# Mutating a helical minibinder against a phosphotyrosine protein phosphatase

The starting design is a 71-residue minibinder that lays two helices across a mostly helical face of its target, a phosphotyrosine protein phosphatase I domain-containing protein from Actinomycetes. All structures and binding effects described here are inferred by computation, and none has been measured.

Target sequence: MHVLFVCTGNVCRSPTAERLAVAYAEELGITDLTAESAGTRAAVGRPMEPTAAQVLEGLGGDPSDFTARMLTADLAADADLVLTMTERQREKVLALAPEQLKKTFTLREAARLAEAADAKSVADLAAARPRHKADDTPEDVPDPMGQDEDTFLTIGSEIADLLGVVARSVRL

Starting design: SDRERRRRMLMRLYEVLEERFEERMERILRRHGDDFDPEDSGEAIEELEEAFRIYAFFFRQPFRRLAEAEQ

Co-folded model of the target and the binder:
């Protein structure tokens, strides 16, 4: 299973998700889970934002050797699952790579579908979408950039929880 | 100081994680409560055990960091 995480800058949310997914796999003994991340308007070559990196370390992830990179159609095509932080980012993935529709979700949507449908695969998530429509609540993980440390803690912890929910659906 | 700021951050992170764990436990219990067949109790237990395993990983990290800071 190869997962691609997507946000805008690829310095806060999607690197956090990438590095937590690796830490999960190592802790749980999952040997065939890999993760990468990219940005729709990435700060190419930059390391993780310092506050996000500190939060990631506190959650058990490793921010070292990370550099931001731009989303490409090939990155989306190579992944088994594409998880974006916001619906607008999902739309940008699909504008770039429309054939990836059935494997591209927001992180919040994927978690909701995993719980509601007891999904055990990416195909199960895709099949569940028409039967488990969201209410009017936005399914976005907010951008912590420009906000206080508590916001970074809250967003990082939400990403960690959502990954734990989605892990059920990408059984290994 | 940077050390004291980091300690407060780790304490706060622990608090946020605890709140999220409680919310997740509540969702699991509600999903398997009155709306499910009693024969589904094995699924509820497995989901609870999975949640405990995942959150044990997260809870250990801030606590370990705090213990190191006290030395």

Binder helix 1 rests Met9, Leu13 and Leu17 on a patch that includes the target's Leu59 and Leu153, while its arginines pair with the target's Glu115, Asp150 and Asp161. Helix 2 sets Ile54, Phe57 and Phe58 against the surface around the target's Tyr24. Each variant is made from the current lead, initially this design, and compared with it.

## R24K

What happens when Arg24, in binder helix 1, becomes lysine? The mutation is expected to enhance affinity, and this variant becomes the current lead.

Lysine keeps the salt bridge to the target's Asp161 but gives up packing on Val165. Elsewhere, binder Val16 gains contact with target Leu153, while binder Arg27 and Arg31 lose their target contacts. A smaller cationic group may let the helix settle more comfortably.

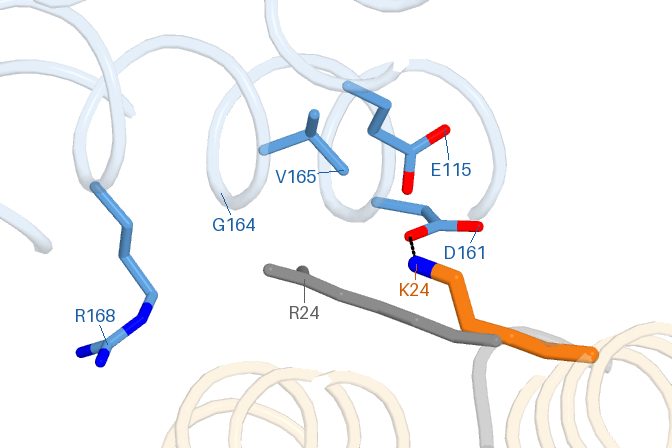
R24K near target Glu115, Asp161 and Val165, with the old side chain gray, the new one orange and target residues blue. Dashes in these pictures mark polar contacts in a single prediction; some don't hold up in repeat predictions, and the text doesn't count them.

## I54D

How does aspartate fare in place of Ile54 in binder helix 2? The modelled interface deteriorates.

Isoleucine packs on the target's Gly164, Val165 and Arg168. Aspartate retains Gly164, hydrogen-bonds to Tyr24 and forms a salt bridge with Arg168, but loses Val165. The new polar bonds probably cannot repay the cost of stripping water from a carboxylate and losing nonpolar packing.

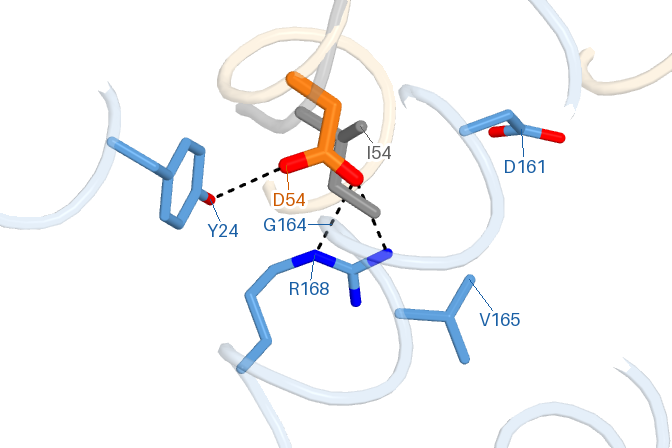
I54D with target Tyr24, Gly164, Val165 and Arg168.

## Y55F

What follows from removing the hydroxyl of Tyr55 in binder helix 2? Predicted affinity is essentially unchanged, so the current lead stays.

Tyrosine packs on and hydrogen-bonds to the target's Asp161. Phenylalanine makes no steady target contact here, and binder Lys24 also loses its bridge to Asp161. The contacts do not explain why these losses cost so little.

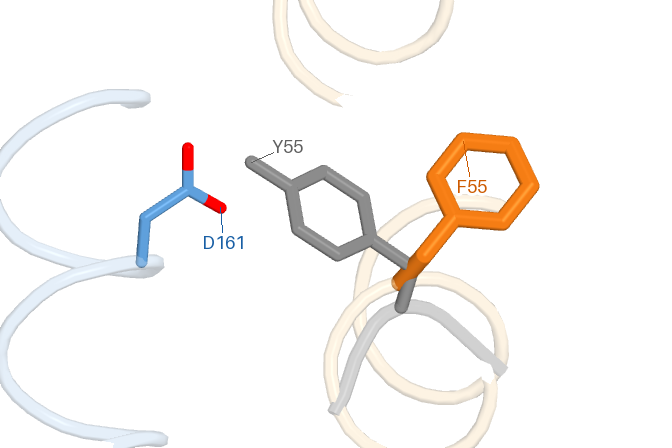
Y55F beside target Asp161.

## L10A

What if Leu10 in binder helix 1 shrinks to alanine? This is expected to reduce affinity.

Leucine only grazes the target's Gly58, and alanine has no lasting contact. So small a difference hardly accounts for the result, though leucine may help support the binder's own fold.

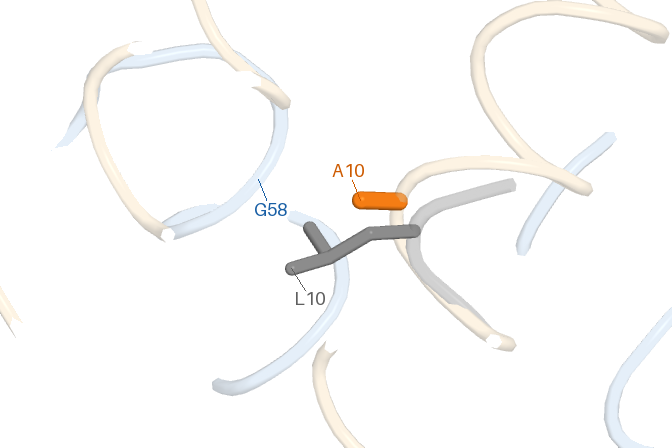
L10A near target Gly58.

## R20V

What does valine do at Arg20 in binder helix 1? Predicted affinity falls.

In the current lead, arginine lies along the target's Ser157, Glu158 and Asp161 and forms a salt bridge with the last. Valine only packs on Asp161. This acidic stretch appears to suit a long, positive side chain, and valine offers neither reach nor charge.

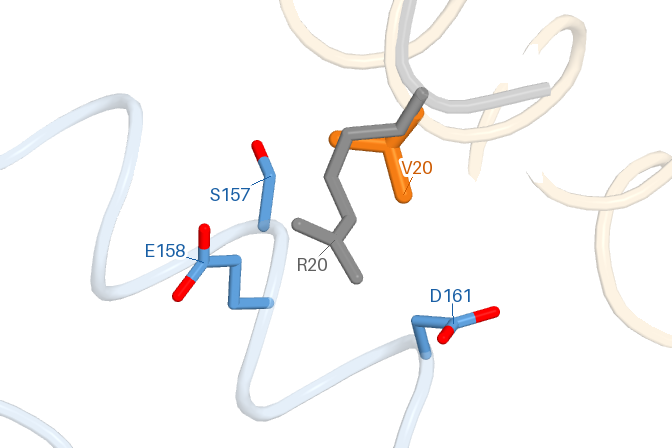
R20V with target Ser157, Glu158 and Asp161.

## R12T

How does the design respond to threonine at Arg12 in binder helix 1? The modelled interface deteriorates sharply.

Both residues pack on the target's Leu153, but only arginine forms a salt bridge with Asp150. Binder Val16 also loses its contact with Leu153. The charge pair probably anchors this part of the helix, and threonine's lower helix propensity may add to the damage.

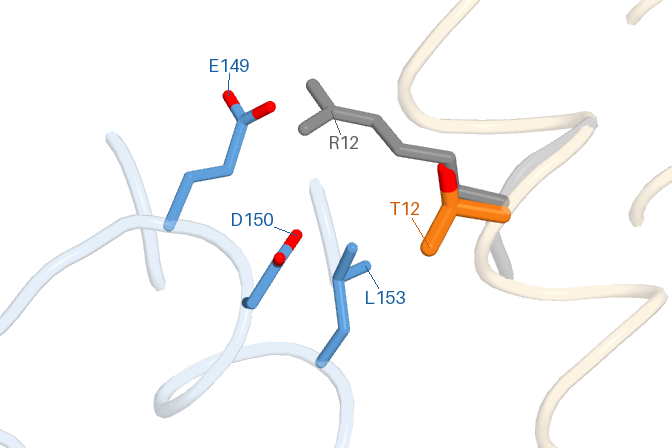
R12T with target Asp150 and Leu153.

## M9I

What comes of exchanging Met9 in binder helix 1 for isoleucine? A reduction in affinity is expected.

Methionine packs on the target's Gln54, Glu149 and Leu153. Isoleucine loses Leu153, and the variant fares worse despite a new salt bridge from binder Arg8 to target Glu149. A side chain that branches near the backbone may fit less well than a flexible one.

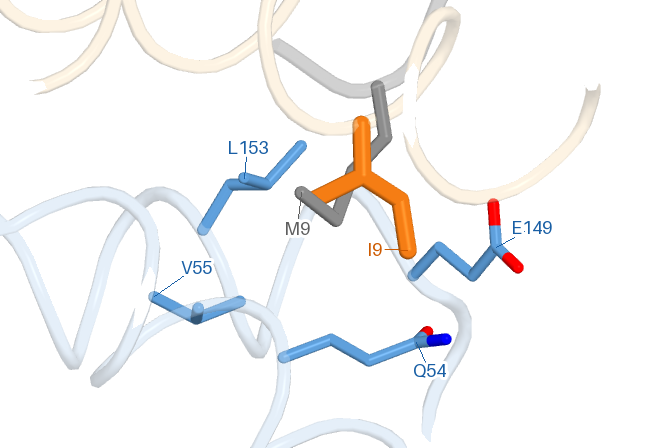
M9I with target Gln54, Glu149 and Leu153.

## P62V

What happens when Pro62 in binder helix 2 becomes valine? The modelled interface improves, and P62V joins R24K in the current lead.

Proline only brushes the target's Gly58, whereas Val62 makes a backbone-to-backbone hydrogen bond with it. Proline has no amide hydrogen to donate, so the benefit plausibly comes from restoring an ordinary backbone. It comes despite lost packing of binder Arg53 on target Arg168 and binder Ile54 on target Val165.

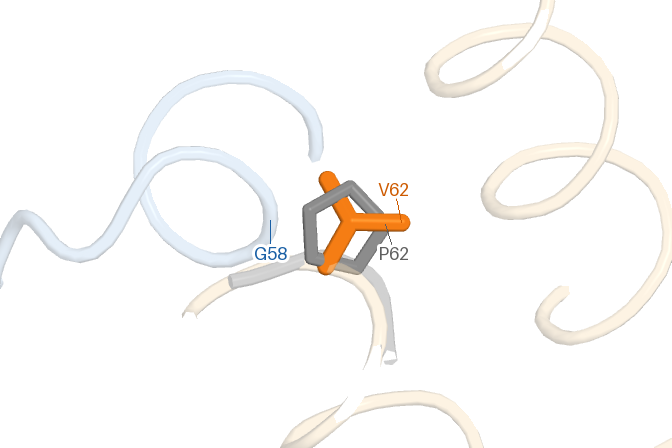
P62V beside target Gly58.

## L13V

What is the effect of shortening Leu13 in binder helix 1 to valine? It is expected to reduce affinity greatly.

Both side chains touch the target's Gly58, Leu59 and Leu153, so the contacts alone do not explain the drop. Valine may fill this hydrophobic patch less completely, and it is less favorable in a helix.

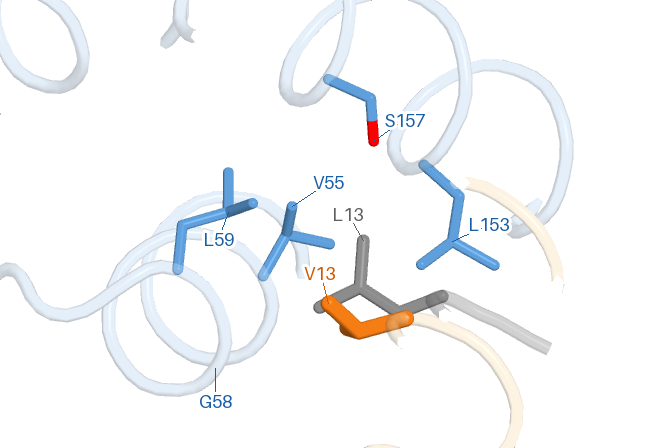
L13V with target Gly58, Leu59 and Leu153.

## K24L

How does leucine compare with Lys24 in binder helix 1? The modelled interface deteriorates.

The salt bridge to the target's Asp161 disappears, and leucine only skims Asp161 and Arg168. Binder Val16 and Tyr55 lose packing too, although binder Arg20 gains some. Positive charge seems to matter beside this aspartate.

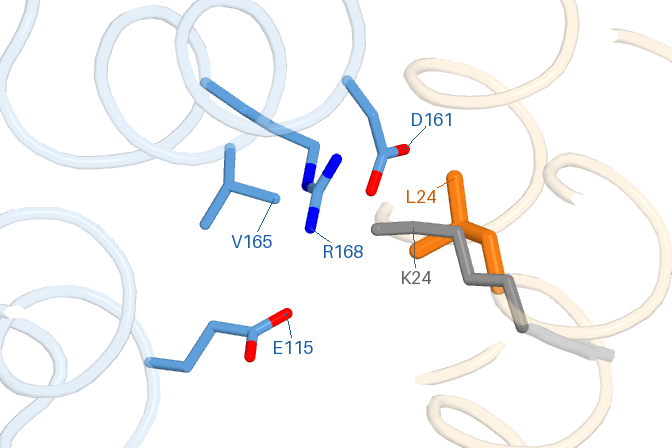
K24L with target Asp161 and Arg168.

## R65Y

What if tyrosine replaces Arg65 in binder helix 2? Predicted affinity drops steeply.

Arginine hydrogen-bonds to the backbone of the target's Glu57, while tyrosine merely packs on that residue. A flexible, positive hydrogen-bond donor likely suits a backbone carbonyl much better than a rigid aromatic side chain does.

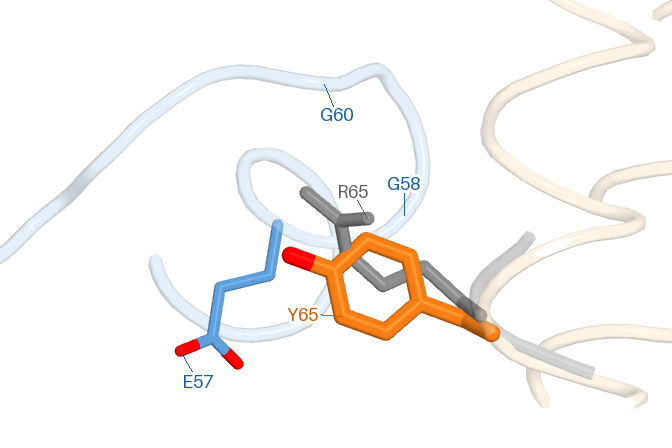
R65Y with target Glu57, Gly58 and Gly60.

## Y55F with Val62 present

What does the same helix 2 mutation do now that the binder carries Val62? This time it is expected to enhance affinity, and the current lead takes it on.

The hydrogen bond to the target's Asp161 is again lost, but the ring now stays packed on that residue and binder Lys24 keeps its salt bridge. Binder Leu17 gains packing on target Ser157, and binder Arg20 on Asp161. Less favorably, binder Glu50 stops packing on target Arg168 and nears the like-charged Glu115. The two Y55F variants differ only at position 62, which suggests that P62V changes how the ring can sit.

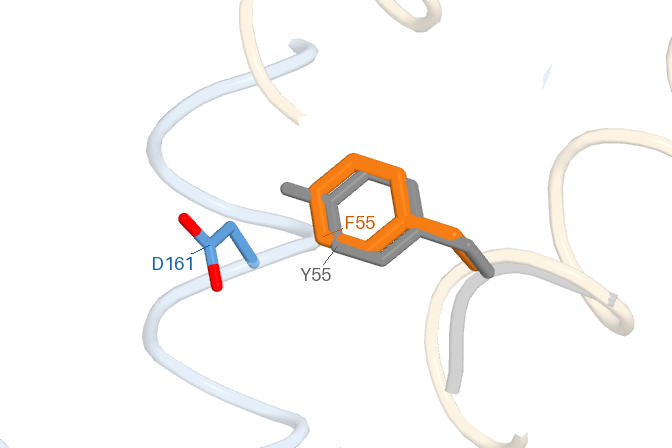
Y55F beside target Asp161.

## K24R

What results from returning Lys24 in binder helix 1 to arginine? Affinity is expected to decline.

Arginine keeps the bridge to the target's Asp161 and adds packing on Gly164 and Val165. However, binder Val16 and Ile54 lose packing, and binder Glu43 and Glu47 approach the target's Asp118 and Glu115, respectively, as binder Glu50 moves away from Glu115. The bulkier group may shift the binder unfavorably, consistent with the earlier R24K result.

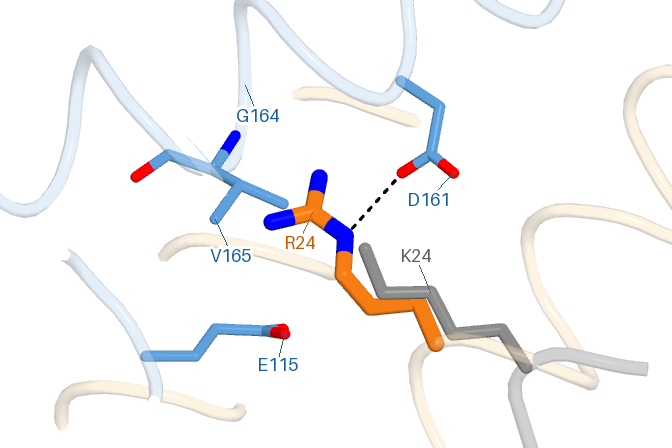
K24R with target Asp161, Gly164 and Val165.

## E50G

How does glycine fare at Glu50 in binder helix 2? The modelled interface is about as good as before, and the mutation is not carried forward.

Glutamate forms a salt bridge with the target's Arg168 but also sits near its Glu115. Glycine hardly reaches Arg168, so attraction and repulsion vanish together and may roughly cancel.

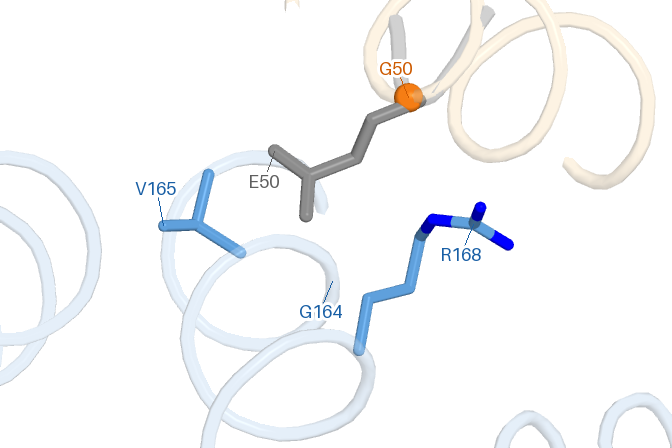
E50G near target Val165 and Arg168.

## M9Q

What does glutamine do in place of Met9 in binder helix 1? No appreciable change in affinity is expected, so methionine stays.

Like isoleucine, glutamine loses the target's Leu153, but it hydrogen-bonds to Gln54 and Glu149 as well as packing on them. Binder Arg6 also gains packing and a hydrogen bond to the backbone of target Gln54. These polar contacts may make up for the lost hydrophobic one.

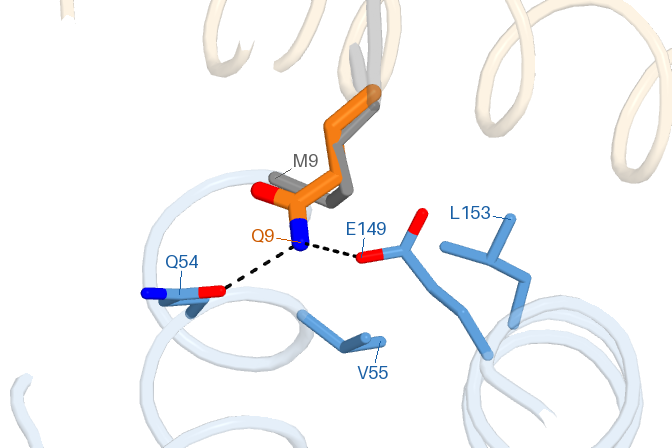
M9Q with target Gln54, Glu149 and Leu153.

## The final design

The best design carries R24K, P62V and Y55F. Its interface is confidently predicted, and it is expected to bind far more strongly than the starting design.

Final sequence: SDRERRRRMLMRLYEVLEERFEEKMERILRRHGDDFDPEDSGEAIEELEEAFRIFAFFFRQVFRRLAEAEQ

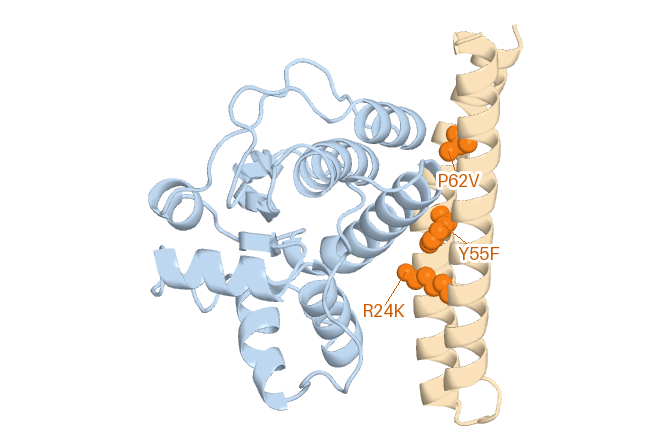
The final complex, with the target pale blue, the binder pale orange and side chains that differ from the start as orange spheres.

## What this target wants from a binder

The predictions favor hydrophobic packing flanked by positive side chains. Binder Leu13 on the target's Leu59 and Leu153, Arg12 at its Asp150, and Arg65 at its Glu57 backbone are the most sensitive positions tested. The target's Asp161 is best met by arginine at binder position 20 and lysine at 24.

Elsewhere on the binder, the models favor nonpolar isoleucine at 54, leucine at 10, valine over proline at 62 and, with that valine present, phenylalanine at 55. Position 9 accepts a long, flexible methionine or glutamine, and Glu50 appears dispensable. The predictions argue against β-branched residues at 9, 12, 13 and 20, a carboxylate at 54, leucine at 24 and tyrosine at 65.